Interviewer: What is the target, and where does the binder sit?

Designer: It is riboflavin kinase from Thermogladius, possibly just one domain. The binder, a nanobody, faces a patch of helices and loops that mixes charged and hydrophobic side chains. Every structure and outcome here is a computed prediction, unconfirmed by experiment.

Interviewer: The target sequence is MIALTGRVVSGLGEGALYVDLYRVFFIKYLEIDPFPGTLNIEVDNPVYVSEVLGMINPVRIPPPRPGLGGVLAYPGLIHNLRVYVVRPEKTNHPPRIVEIVSERYLRGYLRLKDGDPVTVVLLA

The starting nanobody is QVQLQESGGGLVQAGGSLRLSCAASGITSSDYTLAWYRQTPGKQRERIAIILNSGTTFYVDSVKGRFTISRDDAKNTMYLQMNSLIPEDTAVYYCNLSINREYYREEFWGRGTQVTVSS

Backbone model:
């Protein structure tokens, strides 16, 4: 069982715009209609997170239009909720912030506040 | 407020066709998503087809090429054309309308219509 743990952090509201830009491809490639927004968690060890994700075969989402990048999506669970950890396909550094998409508004549905711990169980 | 009513279900032989309809009333948003789900006893509801406000459609693999979702906004009605039916398609079929609000997805469901495919 492979899992990632981090603490909830606030974003700048850009997650909703990001998810909306990729919505059609999230439906096509992930078979979810995502809620427009991301749950963002800050991790203690981004190098370890990148190594763990490297052991999992992601769903590869091609760029939806010129000027946008491809996305790697890693299926997971928070409790019993299906989620995807999403990352840019081309990244120079392990990210400290892990972005999570779902059909649910995860902060509201799970009653999460900034600083709360969250564990994502990754599906291999 | 938003109310959905399915019709067109029934008993059909394998290889046959059915057309499901979903009549909607009380819609107050211009941007909403329509979908068909199905459920067999003891299993979770599965979304099998979705149609976006743009008219873009998606299907799960098990129904691709056999089922077609469409919408007629003049009649506030959504359809599911089901061709080449197999016994595994036996289920209760539900229509779903969803509206993304700032902090939640508002969803509305019909009562369901039974489809039974005999071999």
């Amino acid at each position: 069982m492979i899992a990632l743990t981090g603490r909830v952090v606030s974003g700048l509201g850009e997650g909703a715009l990001y998810v909306d830009l990729y919505r059609v491809f999230f439906i096509k490639y992930l078979e979810i209609d995502p809620f427009p927004g991301t749950l963002n968690i800050e991790v203690d060890n981004p190098v370890y997170v990148s190594e763990v994700l490297g052991m999992i075969n992601p769903v590869r989402i091609p760029p939806p239009r010129p000027g946008l990048g491809g996305v790697l999506a890693y299926p997971g669970l928070i409790h019993n909720l299906r989620v995807y950890v999403v990352r840019p396909e081309k990244t120079n550094h392990p990210p400290r912030i892990v972005e999570i998409v779902s059909e649910r508004y995860l902060r509201g549905y799970l009653r999460l506040k900034d600083g709360d711990p969250v564990t994502v169980v990754l599906l291999a | 407020q938003v109310q959905l009513q399915e019709s067109g279900g029934g008993l059909v032989q394998a290889g046959g066709s059915l057309r499901l309809s979903c009549a909607a009333s009380g819609i107050t948003s211009s941007d909403y998503t329509l979908a068909w789900y199905r459920q067999t006893p003891g299993k979770q509801r599965e979304r099998i087809a979705i149609i976006l406000n743009s008219g873009t459609t998606f299907y799960v693999d098990s129904v691709k090429g056999r089922f077609t979702i469409s919408r007629d906004d003049a009649k506030n009605t959504m359809y599911l054309q089901m061709n080449s039916l197999i016994p595994e398609d036996t289920a209760v079929y539900y229509c779903n309308l969803s509206i993304n609000r700032e902090y939640y997805r508002e969803e509305f469901w019909g009562r369901g219509t039974q489809v039974t495919v005999s071999s």

Numbering is sequential along each chain, and each step mutates the reference, the best nanobody so far. Ser98, in CDR3, has no steady target contact. Is Ser98→Thr predicted to weaken or strengthen association?

Designer: Strengthen it, so this becomes the reference. Threonine makes no steady contact here either, leaving the gain unexplained.

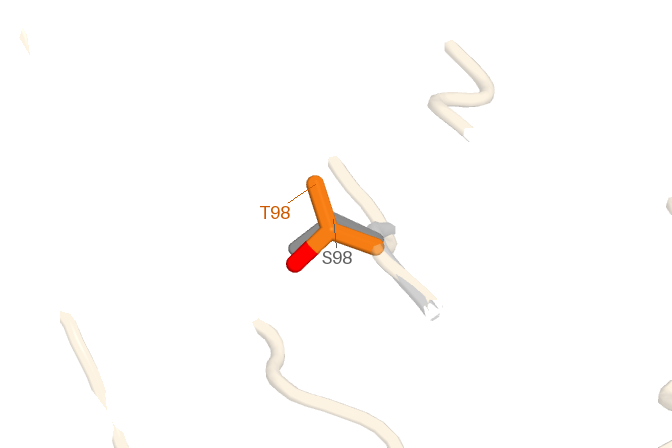
Ser98→Thr, with no target residue nearby; close-ups show old side chains gray, new ones orange and target residues blue. Dashes in these pictures mark polar contacts in a single prediction; a bond that most other predictions lack is treated as absent in the text.

Interviewer: Arg101, also in CDR3, only grazes target Phe35. Is predicted binding gained or reduced with Arg101→Ser?

Designer: Greatly reduced, with no reliable pose. So faint a contact doesn't explain that; perhaps the arginine supports the loop's shape.

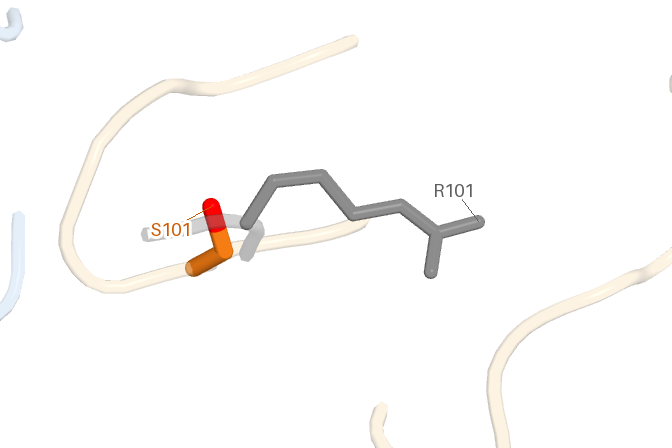
Arg101→Ser, with no target residue close enough to draw.

Interviewer: Leu52 in CDR2 rests on target Ile27. In CDR3, Tyr103 lies against target Tyr105, while Tyr104 brushes target Phe35 and Tyr105. How does Leu52→Ser with Tyr103→His and Tyr104→Gly rank in predicted binding?

Designer: Far below the reference, without a dependable pose. Losing hydrophobic surface may matter, but the three effects can't be separated.

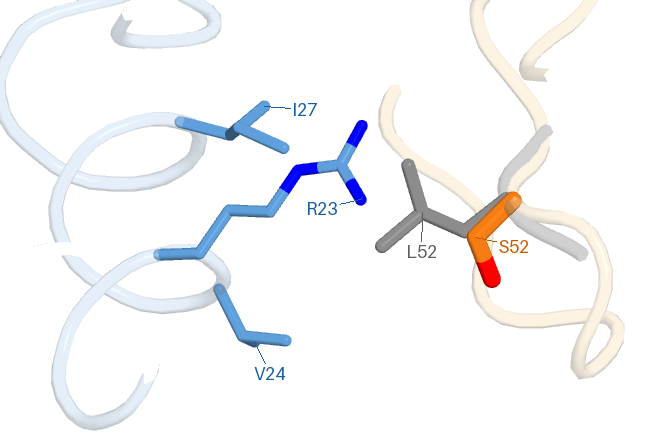
Leu52→Ser on the earlier pose, beside target Arg23, Val24 and Ile27.

Interviewer: Ser54 and Thr56, in CDR2, have no steady contacts. Do Ser54→Asp and Thr56→Asp, together with Tyr104→Gly again, weaken or strengthen the modelled association?

Designer: Strengthen it, and all three carry forward. Both aspartates form salt bridges with target Lys28, and Gly104 just reaches target Asp20. The pose shifts: framework Gln44 now hydrogen-bonds to target Arg104 and lies against target Tyr109, and binder Ile50 moves from target Asp33 to Ile27. Binder Phe58 leaves target Val24, and binder Asn100 leaves target Pro36. Pairing two acids with a lysine plausibly helps, though no mutation earns the credit alone.

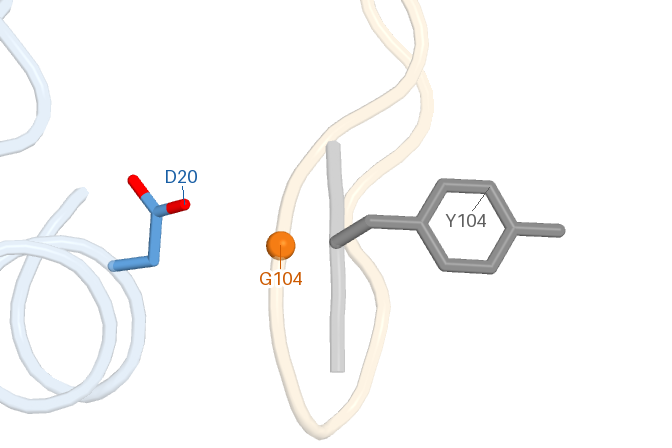
Tyr104→Gly beside target Asp20, with the old binder laid onto the new pose.

Interviewer: Phe58 now covers target Ile27, Lys28 and Glu31, and Tyr103 meets target Leu17. Binder Arg105 pairs with target Asp20 and Asp33, hydrogen-bonds to the Pro34 backbone, and lies against Pro36 and the like-charged Arg23. Is expected binding gained or reduced with Phe58→Tyr, Tyr103→Val and Arg105→Lys?

Designer: Sharply reduced, and no credible pose emerges. Lysine keeps the charge but lacks arginine's broad guanidinium group, which can serve several partners at once. That is one possible cause among three.

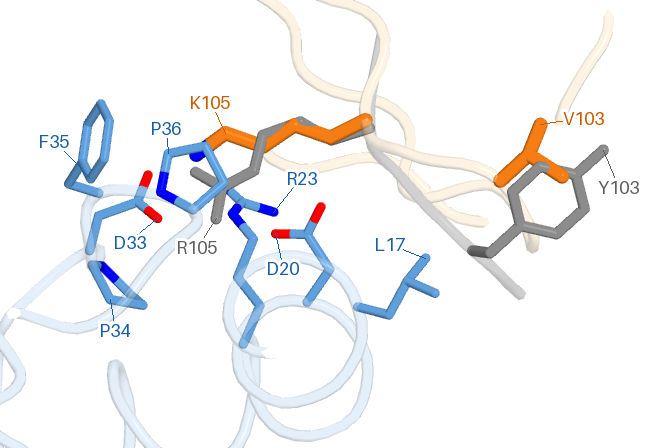
Arg105→Lys and Tyr103→Val on the earlier pose, near target Leu17, Asp20, Arg23, Asp33 and Pro36.

Interviewer: Leu52 now leans on target Ile27 and Lys28. Where does the prediction rank Leu52→Glu?

Designer: Far below the reference, with the pose uncertain. An acid near a lysine sounds attractive, but this position probably needs to cover the isoleucine and the lysine's hydrocarbon stem, where burying a carboxylate is costly.

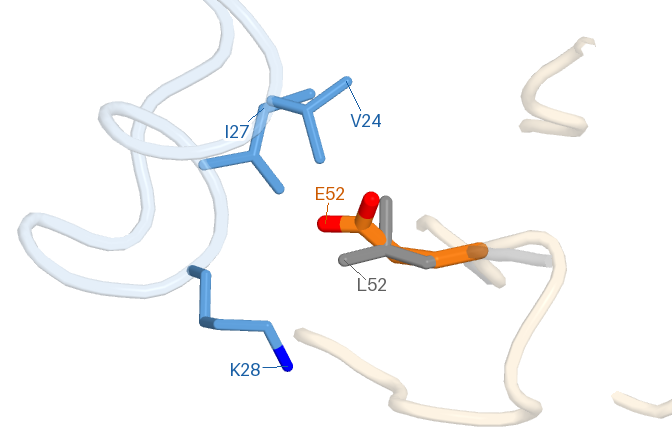
Leu52→Glu on the earlier pose, beside target Val24, Ile27 and Lys28.

Interviewer: Gly104 makes only that faint contact with target Asp20. Does Gly104→Glu weaken or strengthen the predicted association?

Designer: Weakens it greatly. The glutamate finds no steady partner, Gln44 loses both its contacts, and framework Arg47 loses its hydrogen bond to the backbone of target Glu31. An acid near target Asp20 may be repelled, or this pose may need glycine's small size and flexibility.

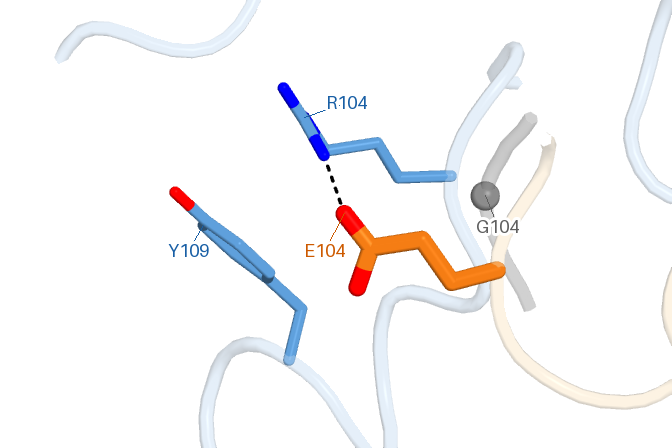
Gly104→Glu in an overlay on the new pose, with target Arg104 and Tyr109.

Interviewer: Asp54 pairs with target Lys28. Is modelled binding gained or reduced with Asp54→Glu?

Designer: Heavily reduced. The salt bridge disappears, and the pose slips toward the starting arrangement, with binder Ile50 back on target Asp33 and Gln44 disengaged. The charge is the same, so the extra methylene presumably misplaces the carboxylate.

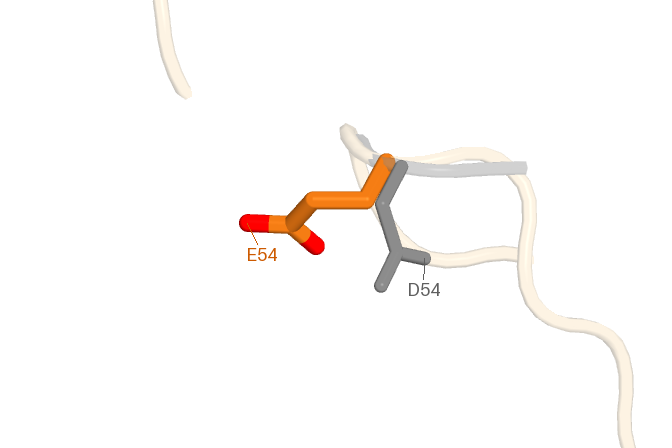
Asp54→Glu in an overlay on the new pose, with no target residue nearby.

Interviewer: With Tyr103 against target Leu17 and Gly104 skimming target Asp20, how does Tyr103→His plus Gly104→Glu rank in the prediction?

Designer: Below the reference. The pose moves: His103 makes a backbone-to-backbone hydrogen bond with target Pro36, and Glu104 grazes target Phe35 and Pro36. The same Gln44 and Arg47 contacts vanish as with Gly104→Glu alone, which points to the glutamate, although the drop is smaller here.

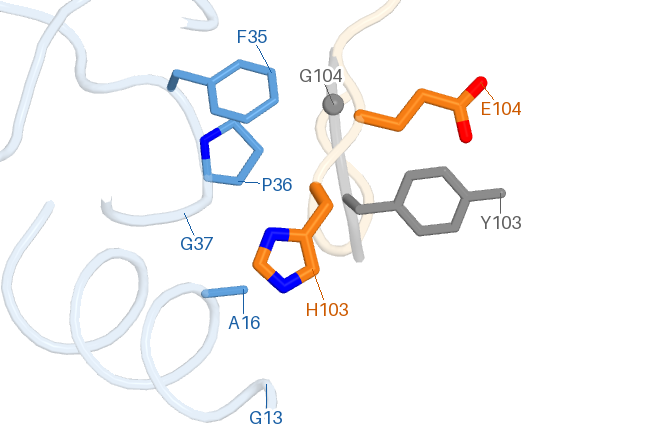
Tyr103→His and Gly104→Glu in an overlay on the new pose, near target Ala16, Phe35 and Pro36.

Interviewer: Leu52 and Asp54 both engage target Lys28, and Tyr59 in CDR2 lightly touches target Glu31. Should Leu52→Val, Asp54→Gly and Tyr59→His weaken or strengthen the computed association?

Designer: Weaken it severely. In a shifted pose, Val52 sits on target Arg23 and Val24, Gly54 brushes target Arg65, and His59 has no steady contact. Binder Arg47 gains a salt bridge with target Asp33 but approaches the like-charged Arg23. Giving up two contacts with target Lys28 probably contributes.

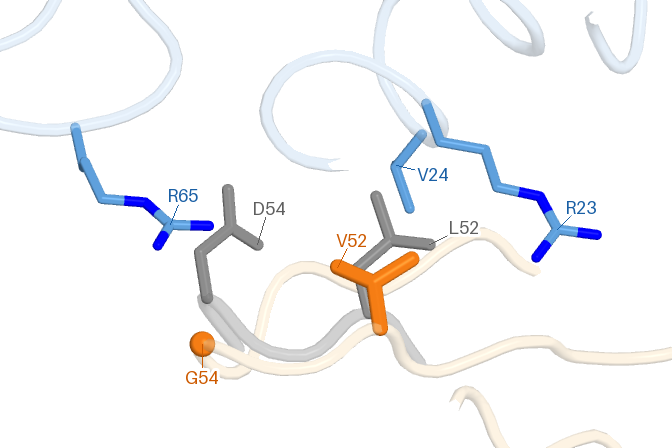
Leu52→Val and Asp54→Gly in an overlay on the new pose, with target Arg23, Val24 and Arg65.

Interviewer: Asp54 and Asp56 share target Lys28, while Phe58 spans target Ile27, Lys28 and Glu31. Is predicted binding gained or reduced with Asp54→Tyr, Asp56→Glu and Phe58→Asn?

Designer: Much reduced, with no trustworthy pose. One acid goes, the other lengthens, and an aromatic ring becomes a small amide. Any of these could loosen the hold on that helix.

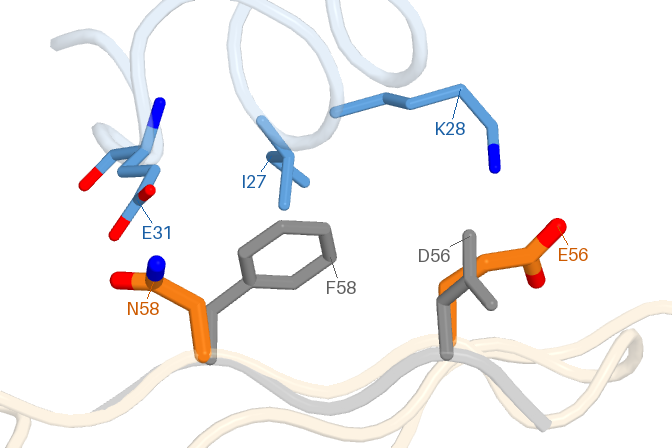
Phe58→Asn and Asp56→Glu on the earlier pose, beside target Ile27, Lys28 and Glu31.

Interviewer: How is Tyr103→His by itself expected to rank, given the tyrosine's contact with target Leu17?

Designer: About level with the reference, which keeps its tyrosine. Histidine makes no steady contact, and framework Lys64 loses a salt bridge with target Glu31. Both lost interactions seem dispensable, which adds to the suspicion of Glu104 in the earlier pair.

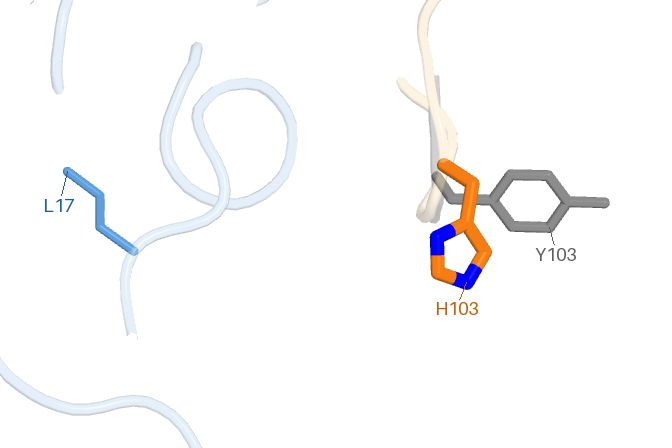
Tyr103→His beside target Leu17.

Interviewer: Leu52 covers target Ile27 and Lys28, and Arg105 bridges target Asp20 and Asp33. Do Leu52→Arg and Arg105→Ser weaken or strengthen the modelled association?

Designer: Weaken it drastically, leaving no convincing pose. Serine can't form those salt bridges, and Arg52 would put a positive charge beside the target's lysine. Either could be responsible.

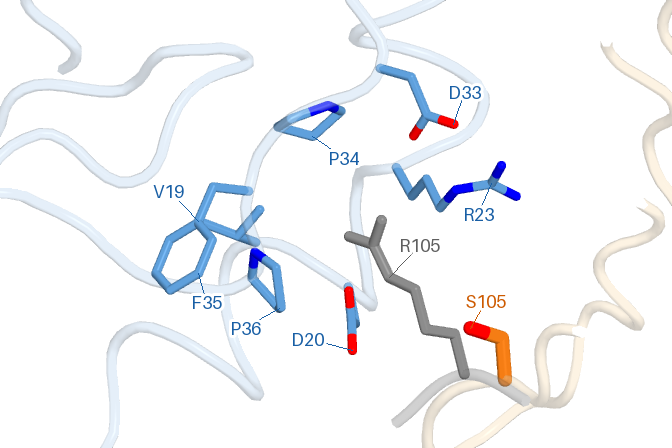
Arg105→Ser on the earlier pose, near target Asp20, Arg23, Asp33, Pro34 and Pro36.

Interviewer: Asn53 in CDR2 has no steady contact, Asp54 holds target Lys28, and Gly104 skims target Asp20. Is computed binding gained or reduced with Asn53→Ser, Asp54→Ser and Gly104→Glu?

Designer: Reduced. Neither serine finds a steady partner, and Glu104 only brushes target Phe35 and Tyr105. The pose drifts, with binder Ile50 returning to target Asp33 and Gln44 letting go. Asp54 and Gly104 may both help maintain the reference's orientation.

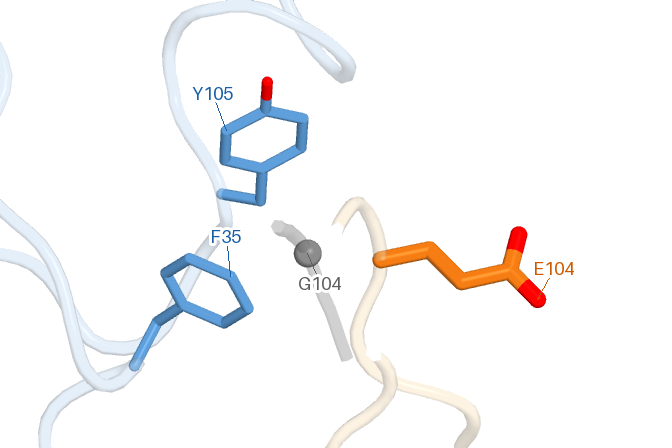
Gly104→Glu in an overlay on the new pose, beside target Phe35 and Tyr105.

Interviewer: Where does Leu52→Tyr rank in predicted binding, replacing the leucine on target Ile27 and Lys28?

Designer: Far below the reference, and the binder can't be placed with confidence. Tyrosine offers plenty of nonpolar surface, so shape apparently matters too. Leucine's fit would account for every replacement so far faring badly, though only glutamate and tyrosine appear alone.

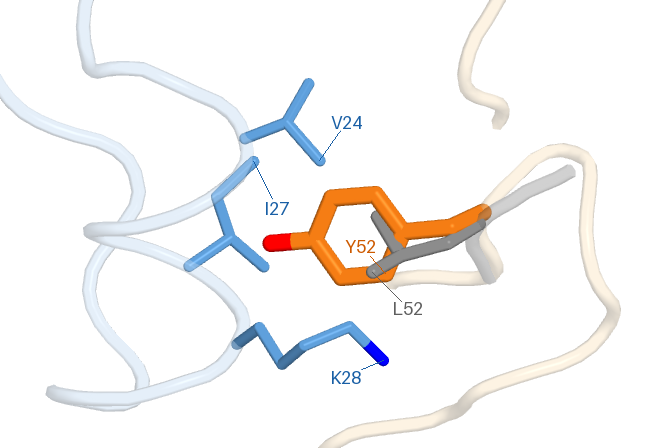
Leu52→Tyr on the earlier pose, beside target Val24, Ile27 and Lys28.

Interviewer: Asn100, in CDR3, hydrogen-bonds to target Arg23. Does Asn100→Asp, with Asp54→Ser and Gly104→Glu at the contacts already described, weaken or strengthen the expected association?

Designer: Weakens it. Asp100 settles on target Pro36 instead of pairing with the arginine, Ser54 has no steady contact, and Glu104 grazes target Phe35 and Tyr105. The drift resembles the other step combining Ser54 and Glu104, so that shared pair may be the cause.

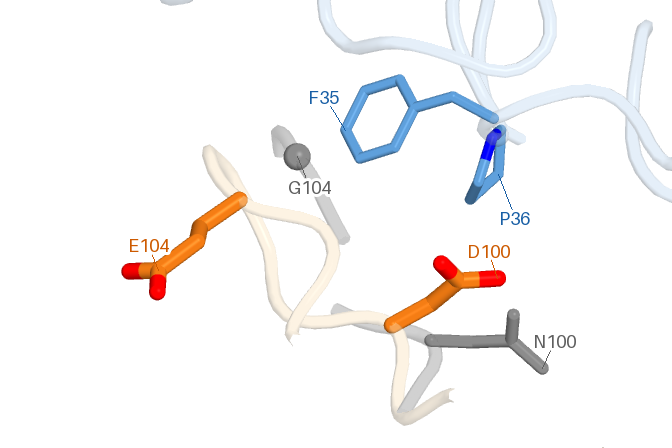
Asn100→Asp and Gly104→Glu in an overlay on the new pose, near target Phe35 and Pro36.

Interviewer: Thr33, in CDR1, both hydrogen-bonds to and rests against target Arg23, while Tyr59 brushes target Glu31. Is predicted binding gained or reduced with Thr33→Val and Tyr59→Asn?

Designer: Steeply reduced, with no reliable pose. Valine has threonine's shape without its hydroxyl, so the missing hydrogen bond is a reasonable suspect, but Asn59 could also contribute.

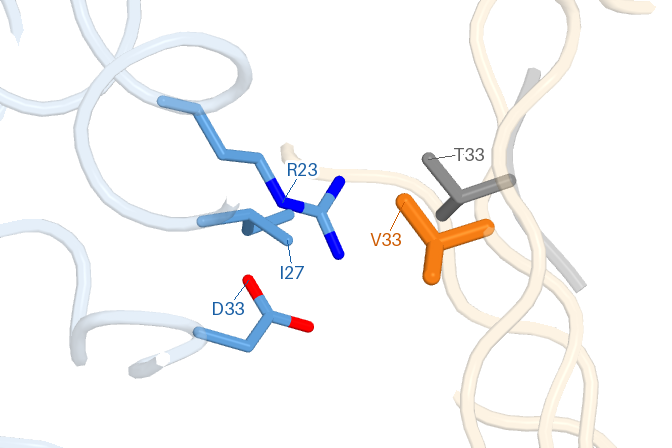
Thr33→Val near target Arg23, Ile27 and Asp33.

Interviewer: Tyr59 has that light touch on target Glu31, and Asn100 its hydrogen bond to target Arg23. How does Tyr59→His with Asn100→Val rank in the prediction?

Designer: Above the reference, and both are kept. His59 still just reaches target Glu31, while Val100 rests against target Asp20. Binder Arg105 stops pressing on target Arg23, though their charges remain close. Better packing or less crowding of the arginines may help, but neither mutation is isolated.

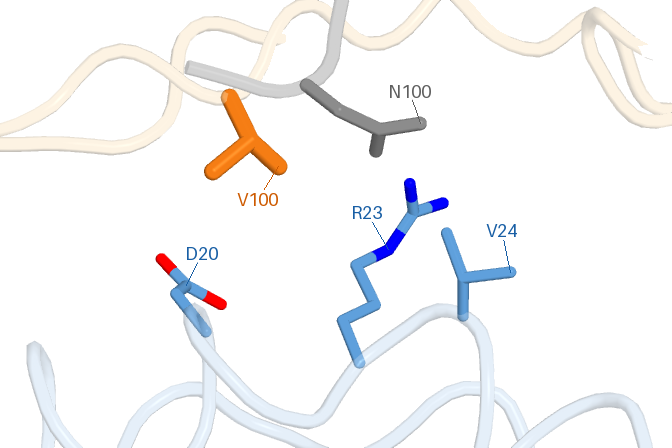
Asn100→Val near target Asp20, Arg23 and Val24.

Interviewer: Which design is best overall?

Designer: That one, combining Ser54→Asp, Thr56→Asp, Tyr59→His, Ser98→Thr, Asn100→Val and Tyr104→Gly. Its predicted binding is far better than the start's, and its interface is confidently modelled, with Thr98 now against target Arg23.

Its sequence is QVQLQESGGGLVQAGGSLRLSCAASGITSSDYTLAWYRQTPGKQRERIAIILNDGDTFHVDSVKGRFTISRDDAKNTMYLQMNSLIPEDTAVYYCNLTIVREYGREEFWGRGTQVTVSS

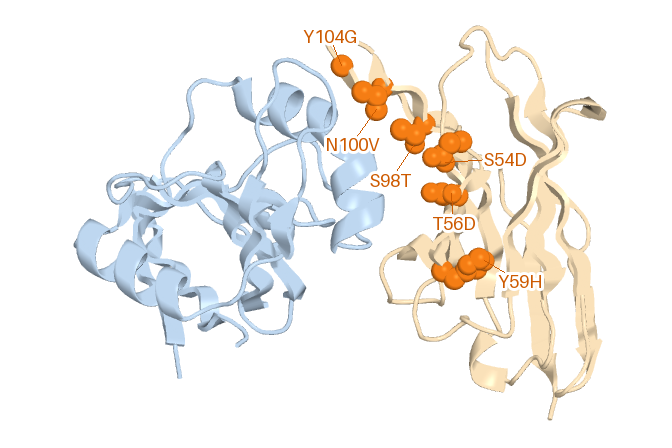
The final complex, with the target pale blue, the binder pale orange and side chains that differ from the start as orange spheres.

Interviewer: What does this target want from a binder?

Designer: The predictions favor short acids at binder positions 54 and 56, flanking target Lys28, with Leu52, Ile50 and Phe58 providing hydrophobic cover for target Ile27. They favor binder Arg105 between target Asp20 and Asp33, a hydroxyl at binder position 33 for target Arg23, and compact Thr98 and Val100 nearby. Framework Gln44 and Arg47 extend the interface to target Arg104 and Glu103. Several of these preferences rest on combined mutations or contacts alone.

Binder position 103 tolerates histidine. The predictions argue against replacing the binder's Leu52, lengthening its Asp54, putting glutamate in place of its Gly104, or trimming its Arg101 to serine, however little that arginine seems to touch.